## Starting design

The target is the toxin HicA: MTRRQKLIEKAMNNPAGIRFKELCLLAEHMGFQKRGGKGSHVVYERDGVEEILTFQDHKGMAKPYQVKQMLAVIEKYRLGERE

The starting binder is a 126-residue nanobody: QVQLVETGGGLVQPGGSLRLSCTASGFRLFLRAMRWVRQAPGKGLEWLSGISSILATTTYADSVKGRFTISRDNAKNTLYLQMNSLQPDDTAVYFCAAERLSDRIIPNAPPEYGYWGQGTQVTVSS

This is the structural model for those sequences.
């Protein structure tokens, strides 16, 4: 199982246990690019994906709902199947 | 290489239960939408149930809703179909299928079946 597949599985199993930097890395693995950010917030976009994703650094952890948003986008656009 | 292997078929009496298994190799099940499909003697393919990749959202054909349950075990890379209240009309070869990987990103695209198992026979008879 690849590093990106392991991270998807980790996020699926425990959204609350995902670090902020891990969520950012997951988005980058899915082909998202960092668009900008301010303070504890970062914004990610990708060509071919309508959603713009905003992630917040909450004491080094990702917010679980933002992890779930990333996962829903991965499924909607079949981003995890691109191996 | 990708492979799907169905097991758990057999002969069962009307009203009985069976659990089918579909073990995947060469890919992770949670990365693809999966389906159960059957083919009764002399008939075409009938879609029964599906489970989405990441969110594991389940869907069922009306003919099996309430009787069949699709599930998966990601640790075992195995898809299941629990079949209850089986009747003779459920006699068929049962297949699991994985949706084909698409080169294009198309949200909510219709499923394309890219990988199939060889099937397992289920026979419901007295």
């Amino acid at each position: 199982m690849t590093r990106r597949q392991k991270l998807i599985e980790k996020a699926m199993n425990n959204p609350a246990g995902i670090r902020f930097k891990e969520l950012c890395l997951l988005a980058e693995h899915m082909g998202f690019q960092k668009r900008g950010g301010k303070g504890s917030h970062v914004v990610y976009e990708r060509d071919g994906v309508e959603e713009i994703l905003t992630f917040q650094d909450h004491k080094g952890m990702a917010k679980p709902y933002q992890v779930k948003q990333m996962l829903a986008v991965i499924e909607k656009y079949r981003l995890g199947e691109r191996e | 290489q990708v492979q799907l292997v169905e097991t758990g078929g057999g002969l069962v009496q009307p009203g009985g239960s069976l659990r089918l298994s579909c073990t995947a190799s060469g890919f992770r099940l949670f990365l693809r939408a999966m389906r159960w499909v059957r083919q009764a003697p002399g008939k075409g393919l009938e879609w029964l149930s599906g489970i989405s990749s990441i969110l594991a959202t389940t869907t069922y054909a009306d003919s099996v809703k309430g009787r069949f349950t699709i599930s998966r075990d990601n640790a075992k890379n195995t898809l299941y179909l629990q079949m209850n209240s089986l009747q003779p009309d459920d006699t068929a070869v049962y297949f699991c299928a994985a949706e084909r990987l698409s080169d294009r990103i198309i949200p909510n695209a219709p499923p394309e079946y890219g990988y199939w198992g060889q099937g397992t026979q289920v026979t419901v008879s007295s």

All structures and outcomes here are predictions from a structural model, plausible but not verified by measurement. Residues are numbered sequentially along each chain, not by an antibody scheme.

In the binder's CDR1, Phe30 lies against target Met1, Ile8, Glu9 and Met12, Leu31 meets target Gln5 and Gly80, and Arg28 touches target Met1 and pairs with Glu9. In CDR2, Ile54 and Leu55 cover the helix around target Glu75, which hydrogen-bonds to their backbone and to binder Ser52. In CDR3, Glu99 forms a salt bridge with target Arg78, while Leu101, Ile105 and Pro107 together contact target Lys76, Tyr77 and Glu81.

Each step mutates the parent sequence, the best binder so far.

## Step 1

With Phe30Asp and Ile106Val, the modelled interface deteriorates sharply. The binder can no longer be placed reliably. Its Phe30 rests against four target residues, three of them nonpolar, whereas Ile106 only grazes target Lys76. Putting a charge on that hydrophobic patch is the likelier cause, though neither mutation is tested alone.

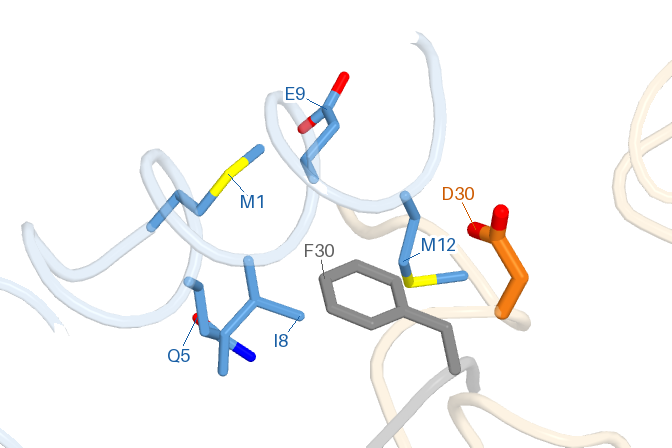
Phe30Asp near target Met1, Ile8, Glu9 and Met12, with the old side chain gray, the new one orange and target residues blue. Dashes in these pictures mark polar contacts in a single prediction; the description keeps to bonds found in a majority of the models.

## Step 2

Leu55Ile with Leu101Gly comes out behind in the prediction. Binder Ile55 keeps leucine's contacts with target Ala72 and Glu75. Gly101 trades packing against target Glu81 for a backbone hydrogen bond to Arg78, and binder Pro107 leaves target Lys76 and Tyr77. Glycine's flexibility may loosen CDR3.

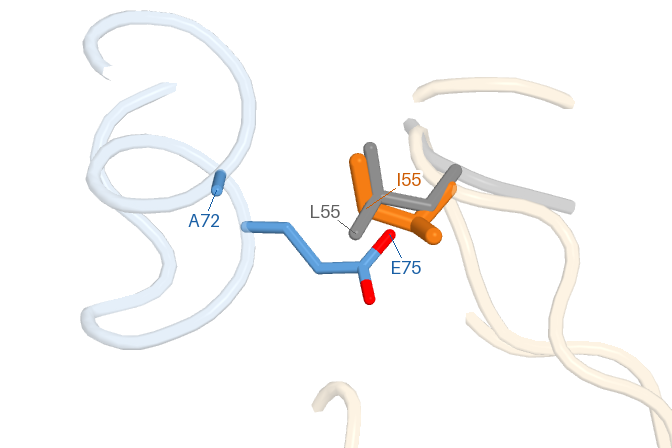
Leu55Ile beside target Ala72 and Glu75.

## Step 3

Ser102Arg and Asp103Arg improve the modelled interface and enter the parent sequence. The contacts do not explain why: Arg102 brings a like charge near target Arg78, position 103 has no stable partner before or after, and binder Arg28 loses its salt bridge to target Glu9. A more positive loop may suit the target's acidic tail.

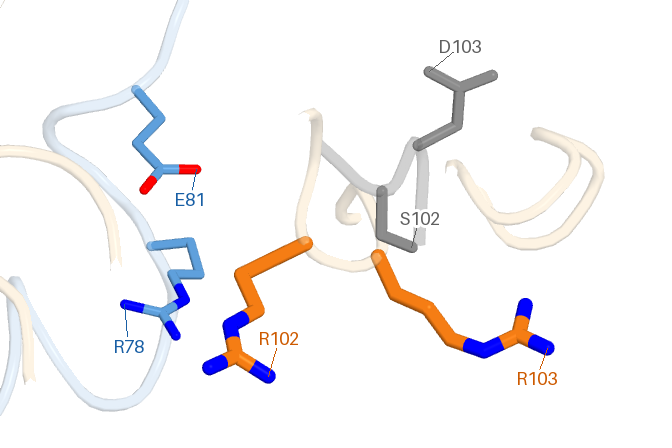
Ser102Arg and Asp103Arg with target Arg78 and Glu81, the old binder superposed on the new pose.

## Step 4

Predicted binding is reduced by Arg102Ser with Ile105Tyr. Serine removes the like charge beside target Arg78, and the salt bridge to target Glu9 returns. However, Ile105 packs against target Arg82 in the parent, and the bulkier tyrosine finds no lasting contact. Either mutation could be responsible.

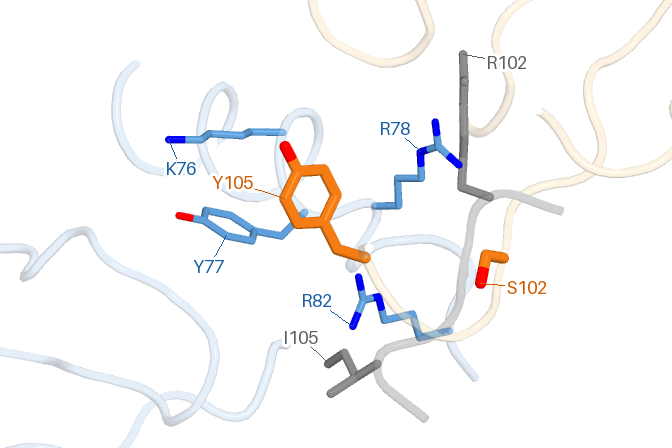
Arg102Ser and Ile105Tyr with target Lys76, Tyr77, Arg78 and Arg82, the old binder superposed on the new pose.

## Step 5

The predicted effect of Ser52Asn is strongly negative. Asparagine still hydrogen-bonds to target Glu75 and adds packing against it, so the contacts show no obvious defect. Perhaps only a small side chain fits where CDR2 closes around this glutamate.

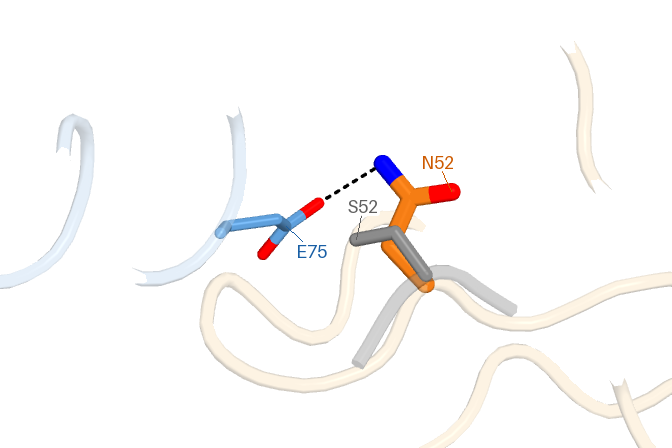
Ser52Asn beside target Glu75.

## Step 6

Arg28Leu and Arg32Lys leave predicted binding essentially unchanged, and the parent sequence stays. Leu28 keeps the contact with target Met1 and adds Gln5. Lys32 forms a salt bridge with target Glu81, which arginine only brushes, but also approaches the positive target Arg78. Attraction and repulsion may cancel.

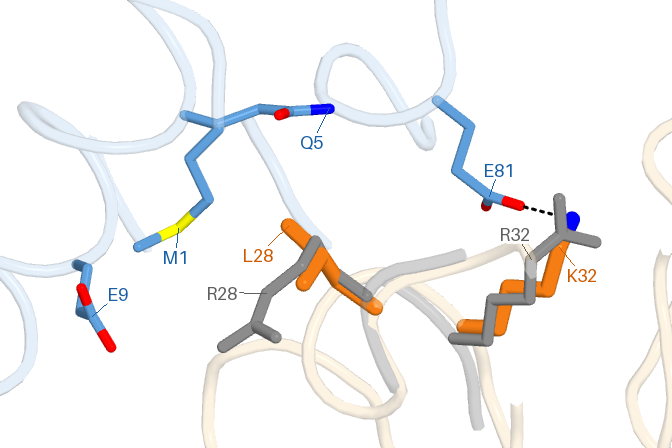
Arg28Leu and Arg32Lys with target Met1, Gln5, Glu9 and Glu81.

## Step 7

Together, Leu31Val and Arg32Leu are predicted to impair binding. The shorter Val31 holds target Gln5 but no longer reaches Gly80, and Leu32 sets a nonpolar group against the charged target Glu81. Either could outweigh the contacts gained by binder Arg28 and Phe30.

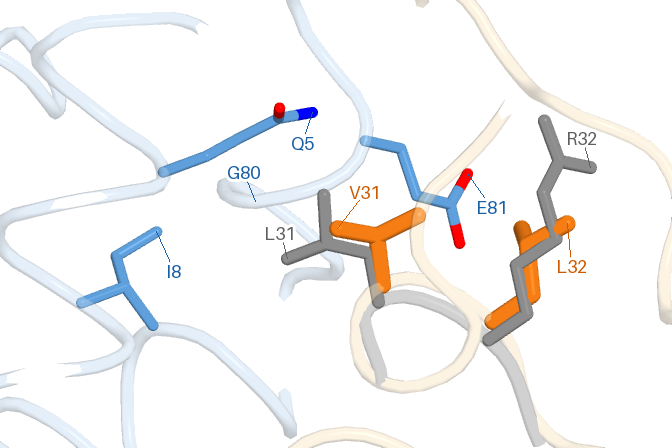
Leu31Val and Arg32Leu with target Gln5, Ile8, Gly80 and Glu81.

## Step 8

With Leu101Ser, the modelled interface deteriorates. Serine hydrogen-bonds to target Glu81, which leucine hardly reaches in this parent, so the contacts leave the result unexplained. A new hydrogen bond may gain little when both partners must give up water to form it.

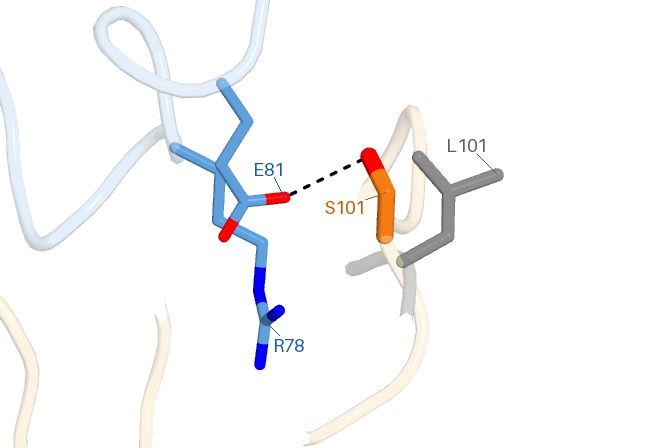
Leu101Ser near target Arg78 and Glu81.

## Step 9

Leu55Tyr comes out far behind in the prediction. Tyrosine keeps the packing against target Leu71, Ala72 and Glu75 and adds hydrogen bonds to the target backbone at Lys68 and Ala72. Binder Ser52, however, loses its bond to target Glu75, suggesting that the large ring disturbs how CDR2 sits.

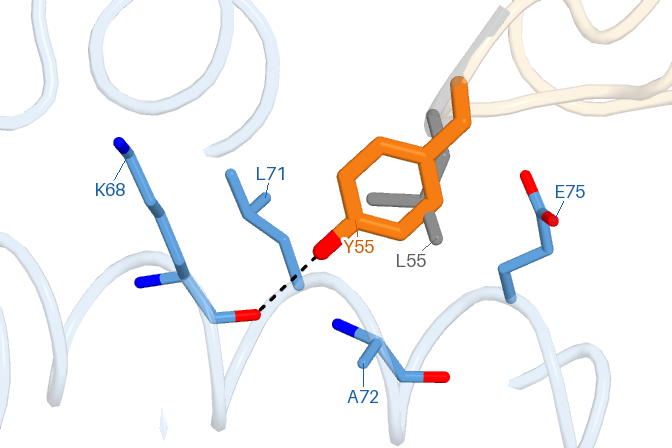
Leu55Tyr with target Lys68, Leu71, Ala72 and Glu75.

## Step 10

Predicted binding is improved by Ala33Asp with Ser53Gln, and both are carried forward. Where alanine has no stable contact, Asp33 forms a salt bridge with target Arg78. Position 53 exchanges a backbone hydrogen bond to target Glu75 for packing against it. Binder Glu99 and Leu101 also gain packing against target Arg78 and Glu83, respectively. The new charge pair is a plausible cause, but its share is not isolated.

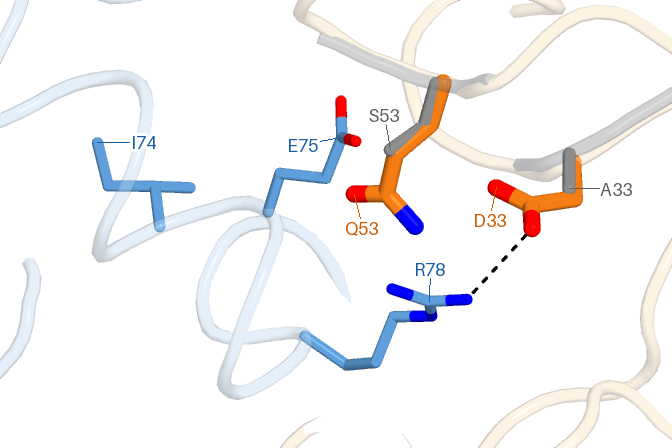
Ala33Asp and Ser53Gln with target Ile74, Glu75 and Arg78.

## Step 11

Arg28Lys and Arg32His have a strongly negative predicted effect. Lys28 preserves the contact with target Met1. In this parent, Arg32 forms a salt bridge with target Glu81, which the shorter, mostly neutral histidine loses. Binder Leu31 also parts from target Gly80 and Glu81, so a weaker hold on the tail is a likely explanation.

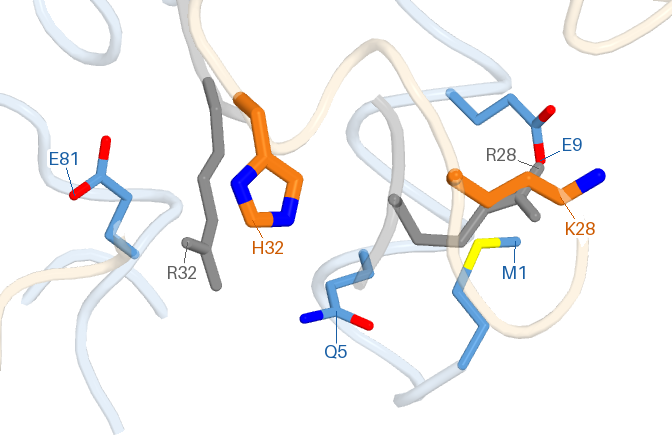
Arg28Lys and Arg32His with target Met1, Gln5, Glu9 and Glu81.

## Step 12

Ala109Pro comes out ahead in the prediction and joins the parent sequence. Alanine only skims target Arg78, whereas the proline ring packs against it, and the like-charge contact between binder Arg102 and that arginine disappears. Proline may also help by stiffening CDR3 in a suitable shape.

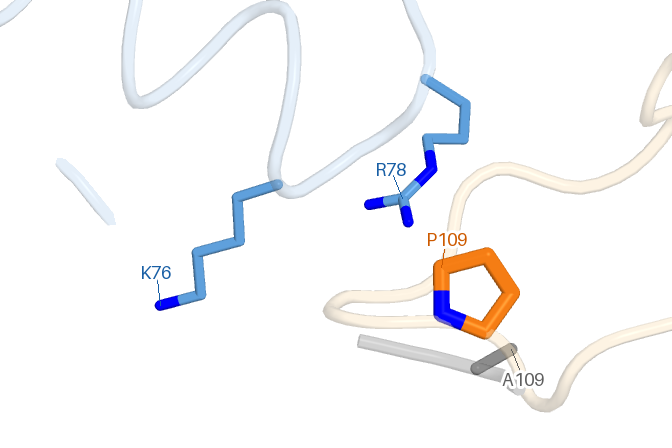
Ala109Pro beside target Lys76 and Arg78.

## Step 13

Pro107Lys with Pro109Lys greatly reduces predicted binding. Lys107 keeps target Tyr77 and gains a salt bridge with Glu50, but loses Lys76. Lys109 gives up target Arg78, and binder residues 101 to 103 lose contacts with target Glu83. One new charge pair apparently cannot replace the packing and rigidity of the prolines.

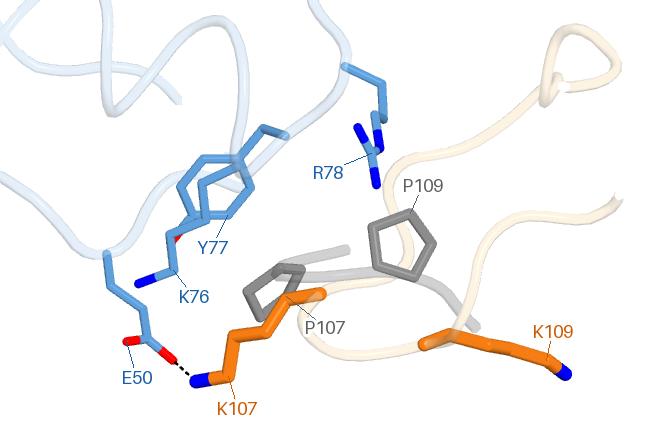
Pro107Lys and Pro109Lys with target Glu50, Lys76, Tyr77 and Arg78.

## Step 14

The predicted effect of Thr57Arg is about neutral, and it is not kept. Threonine makes only glancing contact with target Glu75, and arginine finds no steady partner despite its complementary charge. The position appears peripheral.

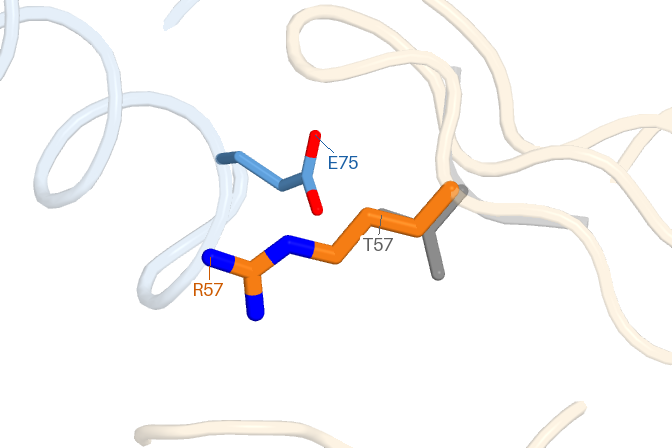
Thr57Arg near target Glu75.

## Step 15

Ile54Trp and Leu55Ile are predicted to impair binding severely. No reliable bound arrangement emerges. Binder Ile54 nestles among target Met12, Leu71, Ile74 and Glu75, between two helices, where tryptophan is probably too large. Ile55 keeps its contacts in step 2, making it the less likely cause, though it may contribute.

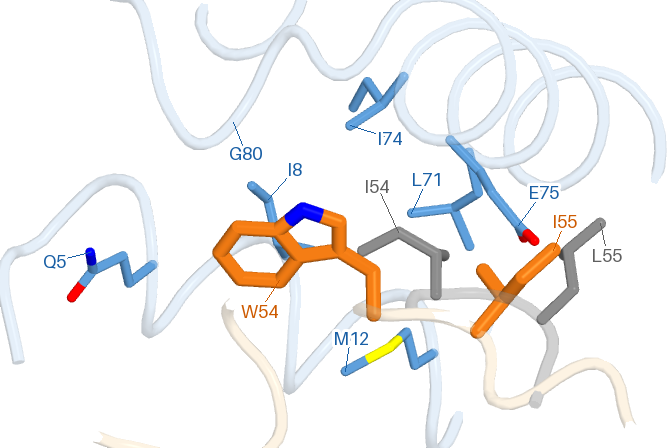
Ile54Trp and Leu55Ile with target residues including Met12, Leu71, Ile74 and Glu75.

## Step 16

Leu31Lys makes the modelled interface deteriorate drastically. Leucine spans target Gln5, Gly80 and Glu81, and with lysine the binder's placement becomes uncertain. Despite the nearby glutamate, this site seems to need nonpolar packing, perhaps because a charge would be partly buried.

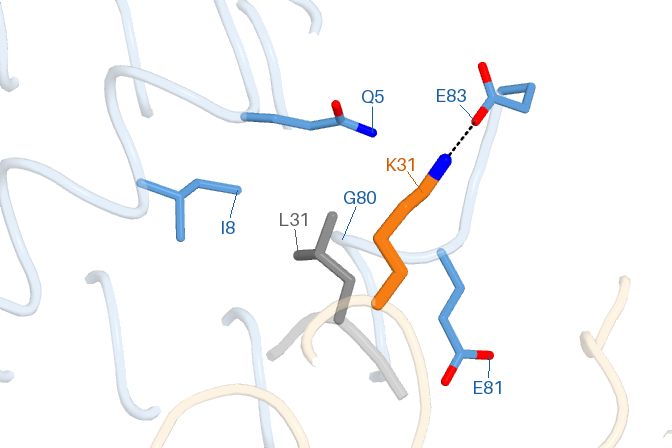
Leu31Lys with target Gln5, Ile8, Gly80, Glu81 and Glu83.

## Step 17

The Ile105Arg, Pro107Lys pair falls far behind in the prediction. In the parent, Ile105 lies among target Gly48, Tyr77, Leu79 and Arg82, and Pro107 against target Lys76 and Tyr77. Neither replacement holds a contact, and several links to target Glu81 and Glu83 go too. Long, charged side chains seem poorly suited to this partly hydrophobic surface.

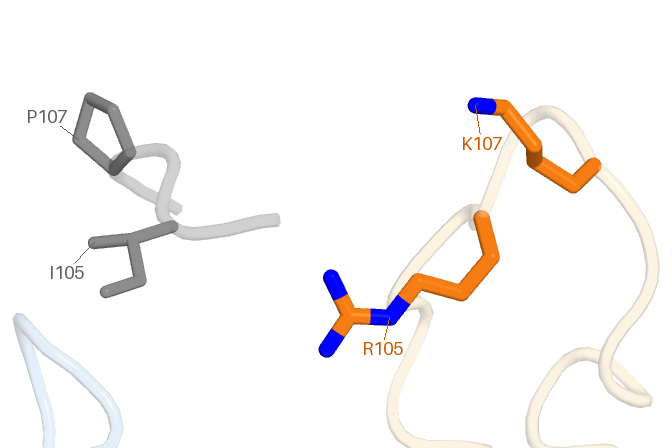
Ile105Arg and Pro107Lys, with the old binder superposed on the new pose and no target residue near enough to draw.

## Step 18

With Asp33Glu and Asn108Lys, predicted binding is much reduced. Both positions keep their interactions: the salt bridge from 33 to target Arg78, and the backbone hydrogen bond from 108 to target Lys76. The losses lie elsewhere, between binder Leu101 and Arg102 and the target's last two residues. The longer side chains may shift CDR3 away from the tail.

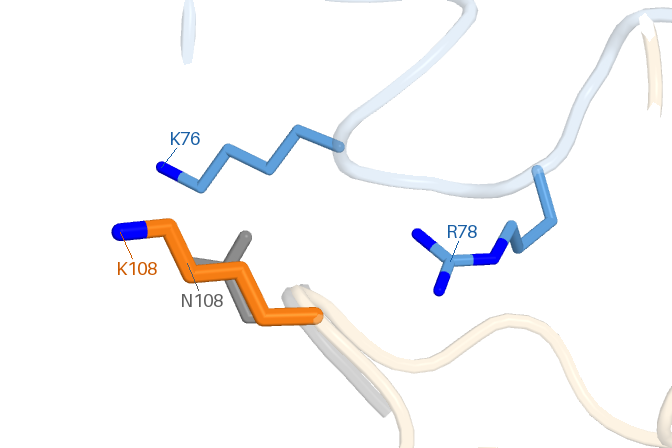
Asn108Lys beside target Lys76 and Arg78.

## Final design

The best design comes from step 12 and is far ahead of the start in the prediction. It carries Ala33Asp, Ser53Gln, Ser102Arg, Asp103Arg and Ala109Pro.

Its sequence is: QVQLVETGGGLVQPGGSLRLSCTASGFRLFLRDMRWVRQAPGKGLEWLSGISQILATTTYADSVKGRFTISRDNAKNTLYLQMNSLQPDDTAVYFCAAERLRRRIIPNPPPEYGYWGQGTQVTVSS

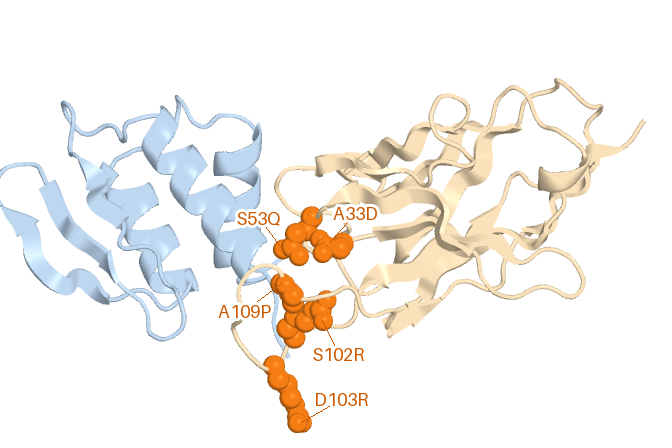
The final complex, with the target pale blue, the binder pale orange and side chains that differ from the start as orange spheres.

## What HicA wants from a binder

The predictions favor closely fitting nonpolar side chains in all three loops. Binder Phe30 and Leu31 cover the target's first helix, Ile54 and Leu55 lie along its helix at Leu71 to Glu75, and Ile105 and Pro107 meet its Tyr77.

They also favor specific partners for the target's charges. Target Glu75 takes hydrogen bonds from the binder's small Ser52 and CDR2 backbone. Target Arg78 pairs with the binder's short, acidic Asp33, with Gln53 and Pro109 packed alongside. In the target's tail, Glu81 and Glu83 form salt bridges with binder Arg32 and Arg103, while binder Arg102 adds a backbone hydrogen bond. Of the retained mutations, only Ala109Pro is tested alone.

The predictions disfavor charges at the nonpolar binder positions 30, 31, 105 and 107, extra bulk at 52, 54 and 55, small residues at 101, and loss of the CDR3 prolines, although several of these lessons rest on paired mutations. Positions 28 and 57 appear more tolerant. An extra hydrogen bond or salt bridge is generally not favored when it disturbs the existing fit.